Reshaping a minibinder against a Bacillus DUF2577 protein

Let's begin with the surface the binder covers. Our target is a DUF2577 domain-containing protein from an unclassified Bacillus. It presents a largely hydrophobic helix near its N-terminus, the loop that follows, and a neighboring patch of beta strands. A 72-residue minibinder lies across these with its second and third helices.

Here is the target: MSFPGLINFIQEVSKQTNMNFVFSGEVTSASPLVVRTNDIDLDKEELKIATSAKSGLATGDEVLLIKQGAFFIVVAKVEEVT

And here is the starting binder: SPMDEMEEEFLEDAKELGEENLKIARQMFRQIYEVFAKRNGGDVENLPEEQREEFRELAKDLLAFLKEIFGN

A model of the two together, with the target as the first chain:
């Protein structure tokens, strides 16, 4: 399975099975990075970013987040498959 | 069960992630397996052998993904 295919499947599974550590977010600022999830804004105090997700984030992008302890890790930009 | 056997193998390979991350990995594995099994003509206990092998390949991809995002 490709990396984008795996990300989409994880997101879908999280919706169906209620993964309490997987979240959707929206990039509200690219520099400095701010991501909004569930009406809260996350910034450098609460965010990490996976190396593979570092490039290409822009305001308005939807991202997948995984909560690890006190941090939310931005793991990928989520795009619709057409 | 087939899920329990595959989970044990997966978690052994995922041990290096550390205990907190291993808890995440286990929960992801179980929930992904449940959805995969239902979609591929079986259930958790009756997944056909061909689909079990397909899931093992998916689990390898999941492990690689988790190692990437946890930074080690």
């Amino acid at each position: 399975m490709s990396f984008p295919g795996l990300i989409n499947f994880i997101q879908e599974v999280s919706k169906q099975t209620n993964m309490n550590f997987v979240f959707s977010g929206e990039v509200t600022s690219a520099s400095p990075l701010v991501v909004r999830t569930n009406d809260i804004d996350l910034d450098k105090e609460e965010l990490k970013i996976a190396t593979s997700a570092k490039s290409g984030l822009a305001t308005g992008d939807e991202v997948l987040l995984i909560k690890q302890g006190a941090f939310f890790i931005v793991v990928a930009k989520v795009e619709e498959v057409t | 069960s087939p899920m329990d056997e595959m989970e044990e193998e997966f978690l052994e390979d995922a041990k290096e992630l550390g205990e907190e991350n291993l808890k995440i990995a286990r929960q992801m594995f179980r929930q992904i397996y449940e959805v995969f099994a239902k979609r591929n003509g079986g259930d958790v206990e009756n997944l056909p052998e061909e689909q079990r092998e397909e899931f093992r390949e998916l689990a390898k991809d999941l492990l690689a993904f988790l190692k990437e995002i946890f930074g080690n």

Every structure and outcome you will meet is a model's prediction rather than an experimental result. A script picks the substitutions, all in the binder, and each mutant is built on and compared with the best design so far, which we call the reference.

Mutant 1. Q31Y with I32L: a probable improvement in binding. Both sit on helix 2. The binder's Gln31 hydrogen-bonds to target Thr17 and rests against Met19. Tyrosine instead lies along Thr17, Asn18 and Met19 and hydrogen-bonds to the Asn18 backbone. Next door, leucine keeps the isoleucine's contacts with target Phe9 and Val13 and adds Ile10, while binder Leu58 now reaches target Leu6. Fuller nonpolar packing is a plausible reason, though we cannot divide the credit. This mutant becomes the reference.

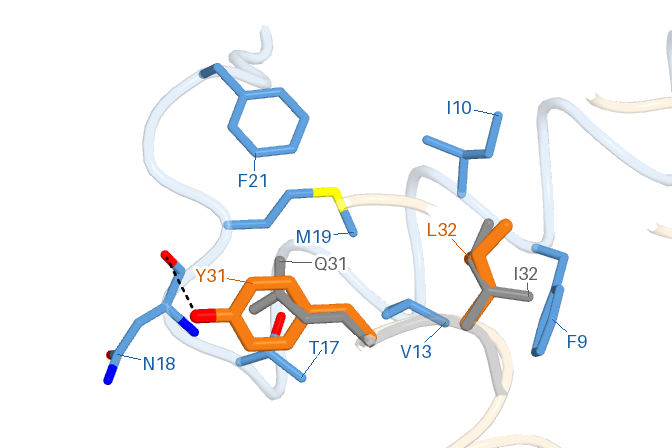
Q31Y and I32L, with old side chains in gray, new ones in orange, and target residues including Phe9, Ile10, Val13 and Thr17 to Met19 in blue. Dashes in these pictures mark polar contacts in a single prediction; the description keeps to bonds found in a majority of the models.

Mutant 2. Modeling suggests that, upon Y31R and L62Q, the binder loses much of its affinity. The model finds no convincing placement for it. Arginine replaces the ring lying along target Thr17 to Met19 with a flexible, charged chain. On helix 3, Leu62 only grazes target Leu6 and Ile10, but glutamine brings a polar group to that greasy spot. Either could be responsible, and the reference stands.

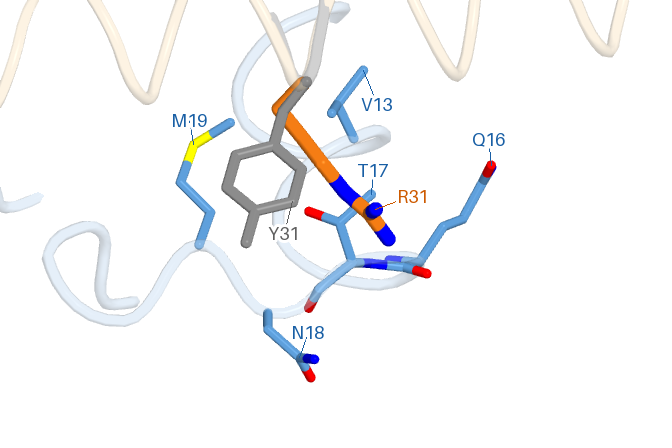
Y31R laid onto the reference pose, near target Val13, Thr17, Asn18 and Met19.

Mutant 3. Following D61N and F70N, the complex shows severely impaired predicted binding. No reliable docking emerges. The binder's Asp61 only brushes target Met1, Phe3 and Leu6, whereas its Phe70 rests on the strand residues Gln68 and Ile73. A small amide is a poor stand-in for that ring, although the lost charge at 61 may matter too. We keep neither.

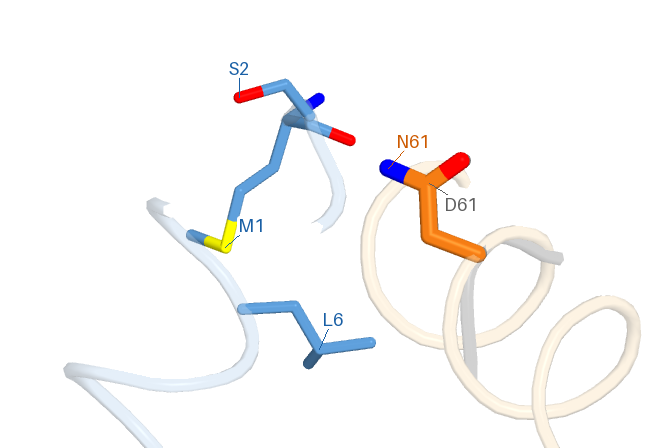
D61N overlaid on the reference pose, beside target Met1, Ser2 and Leu6.

Mutant 4. When F36I and L58M are introduced into the reference, predicted binding is greatly weakened. The binder's position becomes uncertain. Its Phe36, on helix 2, has only a glancing contact with target Phe9, and its Leu58, on helix 3, sits against Leu6 and Phe9. Both replacements stay hydrophobic, so shape may be the issue, but the contacts do not settle it. The reference is unchanged.

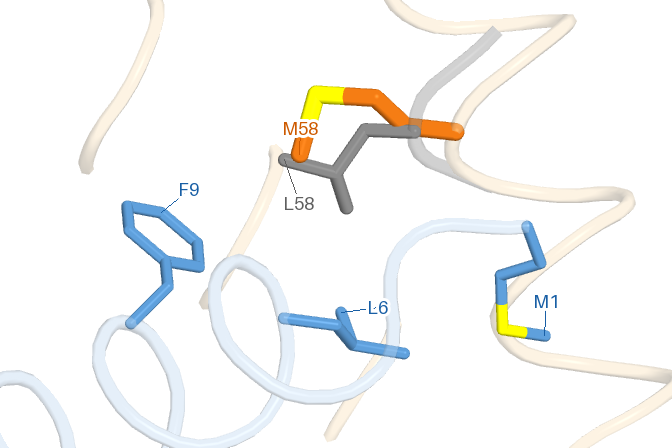
L58M with target Met1, Leu6 and Phe9.

Mutant 5. V35Y with D61L: a probable large impairment. Binder Val35 sits on Phe9 and Val13 of the target helix; tyrosine keeps both and extends to Glu12 and Gln16. Leu61 settles against target Met1 and Ser2, where aspartate made only light contact with the N-terminal region. Notice that touching more of the target does not guarantee a better design. The ring may be too bulky here, but the contacts alone do not explain the result. Both are discarded.

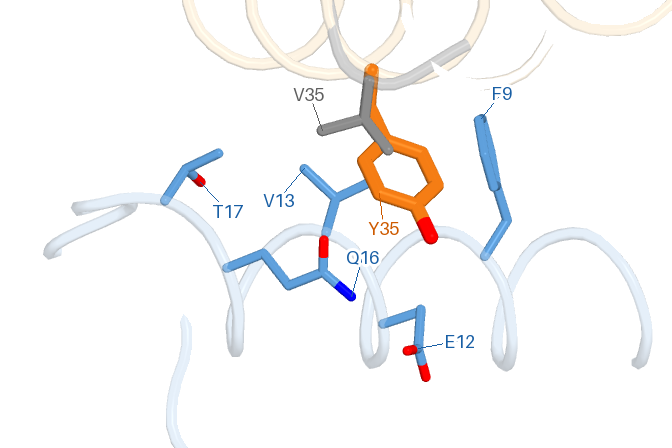
V35Y against target Phe9, Glu12, Val13, Gln16 and Thr17.

Mutant 6. Modeling suggests that, upon I69V, the binder gains affinity. On helix 3, isoleucine touches target Ala50 and Val75, and the shorter valine keeps only Val75. Other contacts go as well: binder Ala64 with target Phe3, binder Phe65 with target Ile66, and the hydrogen bond from binder Glu68 to target Ser52. Those losses do not account for a gain, though perhaps the smaller side chain lets the helix sit more comfortably. This is our new reference.

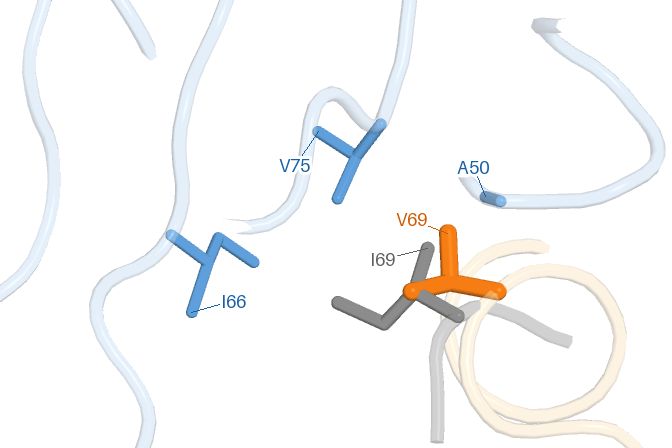
I69V among target Ala50, Ile66 and Val75.

Mutant 7. Following F65D, the complex shows drastically impaired predicted binding. The model can no longer place the binder with confidence. In the reference, Phe65 reaches from helix 3 to target Phe3, Ile7, Ile10 and Val75, bridging helix and strand. Aspartate removes the ring and would bury a charge among hydrocarbons, which is generally costly. As a lone substitution, this points to Phe65 as an anchor, and it stays.

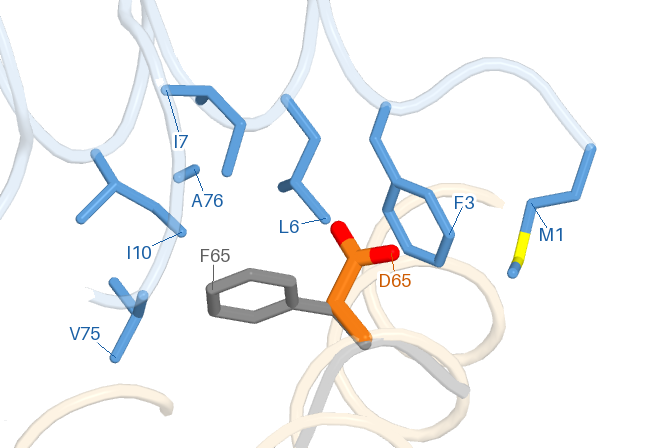
F65D laid onto the reference pose, among target Phe3, Leu6, Ile7, Ile10 and Val75.

Mutant 8. When Y31E and R39H are introduced, predicted binding is sharply weakened. There is no dependable pose to inspect. Glutamate gives up the tyrosine's broad contact with the target loop. Further along helix 2, Arg39 forms a salt bridge with target Glu12, which the shorter, mostly neutral histidine is unlikely to preserve. We cannot separate the effects, and we retain the reference.

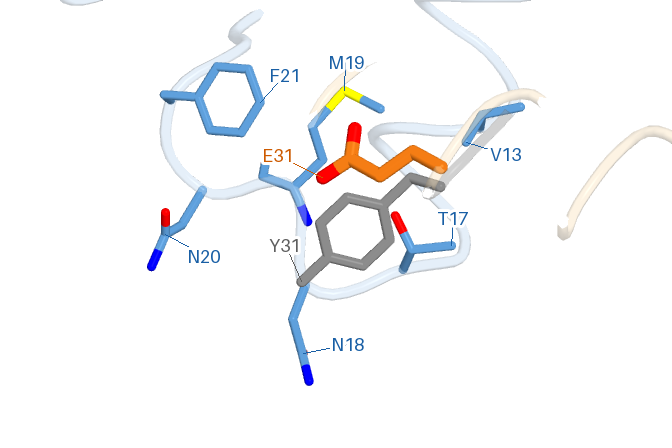
Y31E superimposed on the reference pose, alongside target Val13 and Thr17 to Phe21.

Mutant 9. Q27F with V69L: a probable large impairment. The model cannot settle on a binding mode. Gln27, on helix 2, leans on target Phe21, so a second aromatic ring might seem a natural partner. Leucine, meanwhile, adds bulk where binder Val69 meets target Val75. Crowding there would fit the earlier preference for valine over isoleucine, but Q27F may contribute. Neither is carried forward.

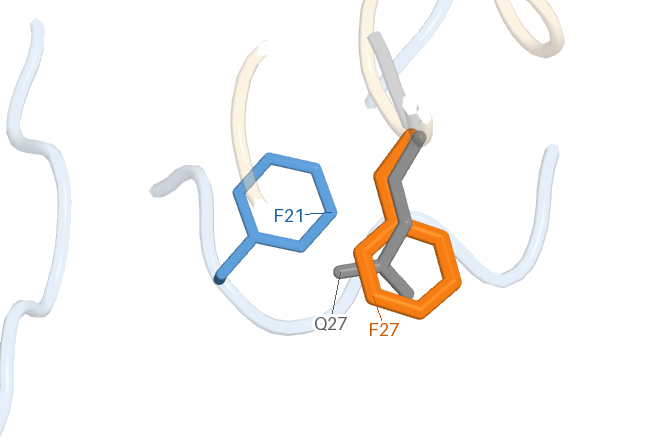
Q27F laid onto the reference pose, next to target Phe21.

Mutant 10. Modeling suggests that, upon L32Q, the binder suffers a large loss of affinity. Its docking becomes unreliable. Binder Leu32 nestles against target Phe9, Ile10 and Val13. Glutamine is of similar size, but its amide needs hydrogen-bond partners that these side chains cannot supply. We infer that this position should be nonpolar, and leucine remains.

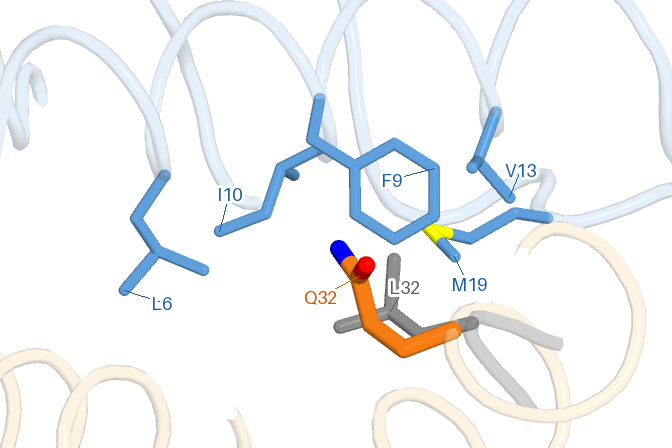
L32Q overlaid on the reference pose, facing target Phe9, Ile10, Val13 and Met19.

Mutant 11. Following Y31K, the complex shows impaired predicted binding. Lysine still touches target Met19, but the packing against Thr17 and Asn18 is gone, along with the backbone hydrogen bond. Here position 31 changes alone, and the comparison suggests that a flat ring with a hydroxyl suits this loop better than a slender, charged chain. We keep tyrosine.

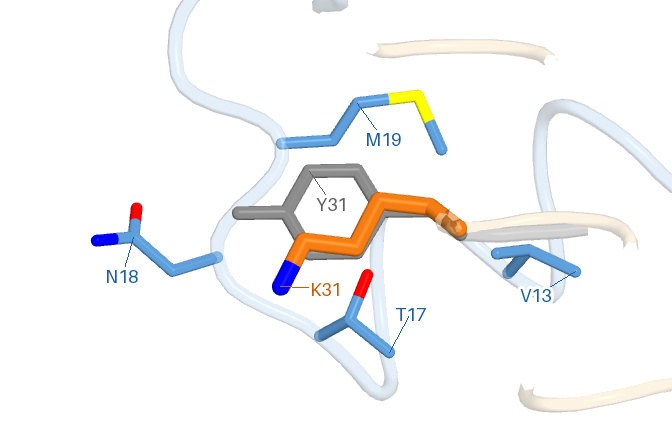
Y31K beside target Val13, Thr17, Asn18 and Met19.

Mutant 12. When M28L, R39H, L58E and V69M are introduced together, predicted binding is heavily weakened. No credible complex forms in the model. Branched leucine replaces the flexible Met28 that meets target Ile10 and Phe21, and histidine puts the salt bridge to target Glu12 at risk. Glutamate brings charge toward target Leu6 and Phe9, and methionine lengthens the side chain facing target Val75. No single culprit can be named, and the whole set is dropped.

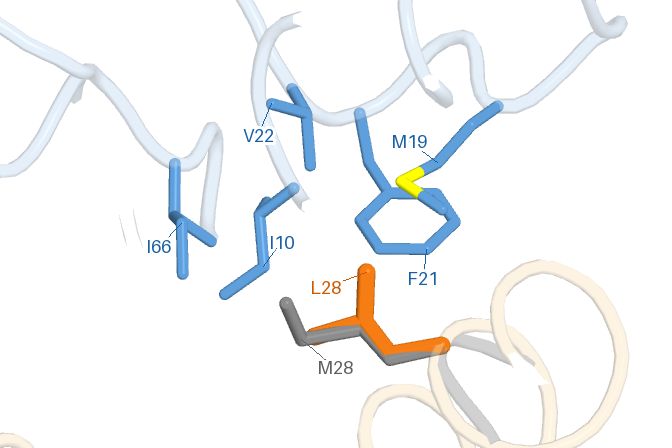
M28L laid onto the reference pose, near target Ile10, Met19, Phe21 and Ile66.

Mutant 13. V35L: a probable large impairment. One added carbon and a shifted branch point leave the model unsure where the binder goes. The side chain facing target Phe9 and Val13 is still hydrophobic, so the likely problem is room. That reading also fits the earlier mutant with tyrosine here. The reference stands.

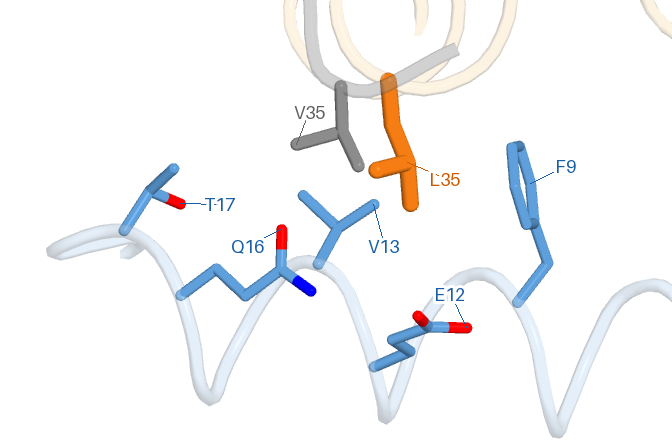
V35L with target Phe9, Glu12, Val13, Gln16 and Thr17.

Mutant 14. Modeling suggests that, upon F70Q, the binder loses a great deal of affinity. Phe70, near the end of helix 3, covers target Gln68 and Ile73, while glutamine makes no lasting contact. Binder Phe65 regains target Ile66, and binder Glu68 regains its hydrogen bond to target Ser52, but evidently these do not compensate. Together with the earlier asparagine mutant, this argues against a polar amide at 70. Phenylalanine stays.

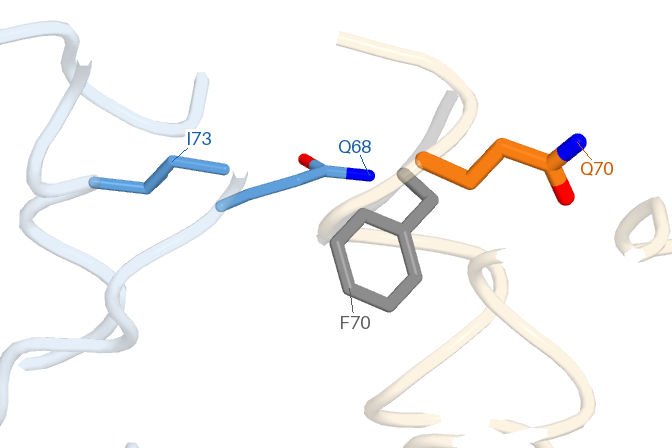
F70Q near target Gln68 and Ile73.

Mutant 15. Following Y31V and E68I, the complex shows strongly impaired predicted binding. The binder has no well-defined position. Valine is probably too short to cover the target loop as tyrosine does, and it has no hydroxyl. On helix 3, isoleucine replaces the glutamate resting against target Ser52, putting hydrocarbon beside a polar residue. Either change may hurt, and we keep neither.

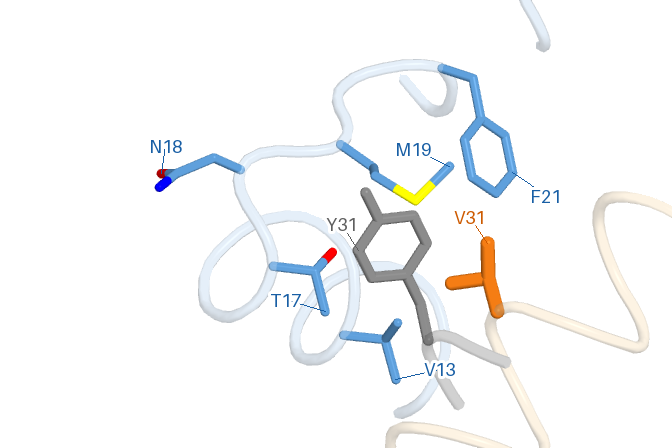
Y31V superimposed on the reference pose, by target Thr17, Asn18, Met19 and Phe21.

Mutant 16. When D61N and E68L are introduced, predicted binding is severely weakened. Again the docking is uncertain. Binder Asp61 only skims target Met1 and Leu6, and binder Glu68 lies against target Ser52, so these modest contacts hardly explain such a drop. Both substitutions remove negative charge from helix 3, which might matter, but neither has been tested alone. The reference is retained.

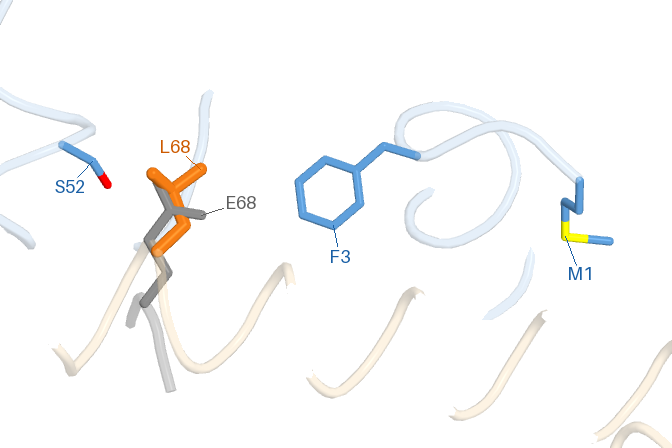
E68L with target Met1, Phe3 and Ser52.

Mutant 17. V35A, F36Y, L58I and G71L together: a probable improvement. Alanine keeps the valine's contacts with target Phe9 and Val13, and Tyr36 only grazes Phe9, as phenylalanine did. Ile58 meets target Met1 instead of Leu6 and Phe9. Position 71 makes no persistent target contact before or after. Elsewhere, binder Tyr31 gains target Phe21, binder Asp61 hydrogen-bonds to the target Met1 backbone, and binder Val69 reaches target Ala50. A smaller residue at 35 may let the binder settle closer, but no substitution can claim the credit alone. This mutant becomes the reference.

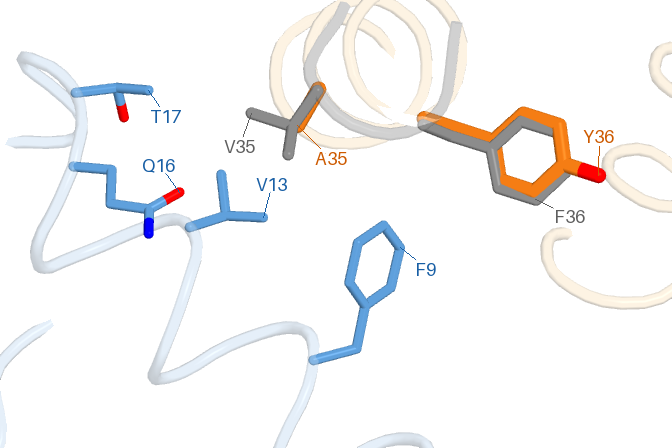
V35A and F36Y opposite target Phe9, Val13, Gln16 and Thr17.

That last reference is the best design overall, carrying Q31Y, I32L, V35A, F36Y, L58I, I69V and G71L. It is predicted to bind far better than the starting design, and the model is confident of its interface.

Here is its sequence: SPMDEMEEEFLEDAKELGEENLKIARQMFRYLYEAYAKRNGGDVENLPEEQREEFREIAKDLLAFLKEVFLN

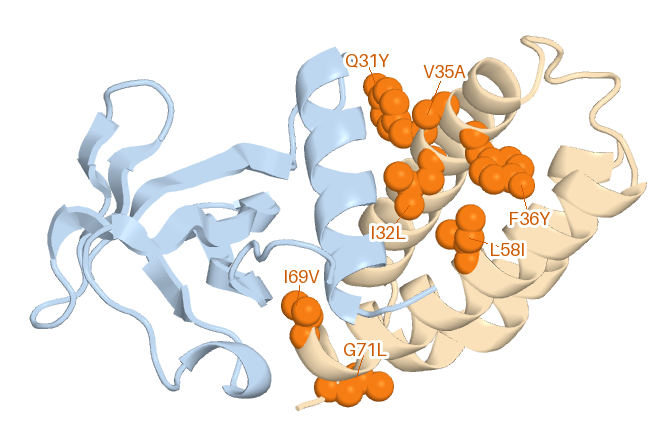
The whole final complex, with the target in pale blue, the binder in pale orange, and side chains that differ from the start as orange spheres.

So what does this target want from a binder? The predictions favor a closely fitted hydrophobic center, with Phe65 bridging target Phe3, Ile7, Ile10 and Val75, Leu32 on target Phe9, Ile10 and Val13, and Met28 on target Ile10 and Phe21. They favor tyrosine at binder position 31, lying along the target loop and hydrogen-bonding to its backbone. They also favor small nonpolar side chains at 35, facing the target helix, and at 69, facing target Val75. Phenylalanine is preferred to glutamine at 70, although it is not among the final model's main contacts.

Around the rim, the best design keeps binder Arg39 paired with target Glu12, binder Asn21 hydrogen-bonded to target Gln68, and binder Asp61 to the target Met1 backbone, though none of these is tested in isolation. What the predictions disfavor is charge or a polar amide in the hydrophobic center, giving up the ring at 31, and extra bulk at 35 or, less certainly, at 69.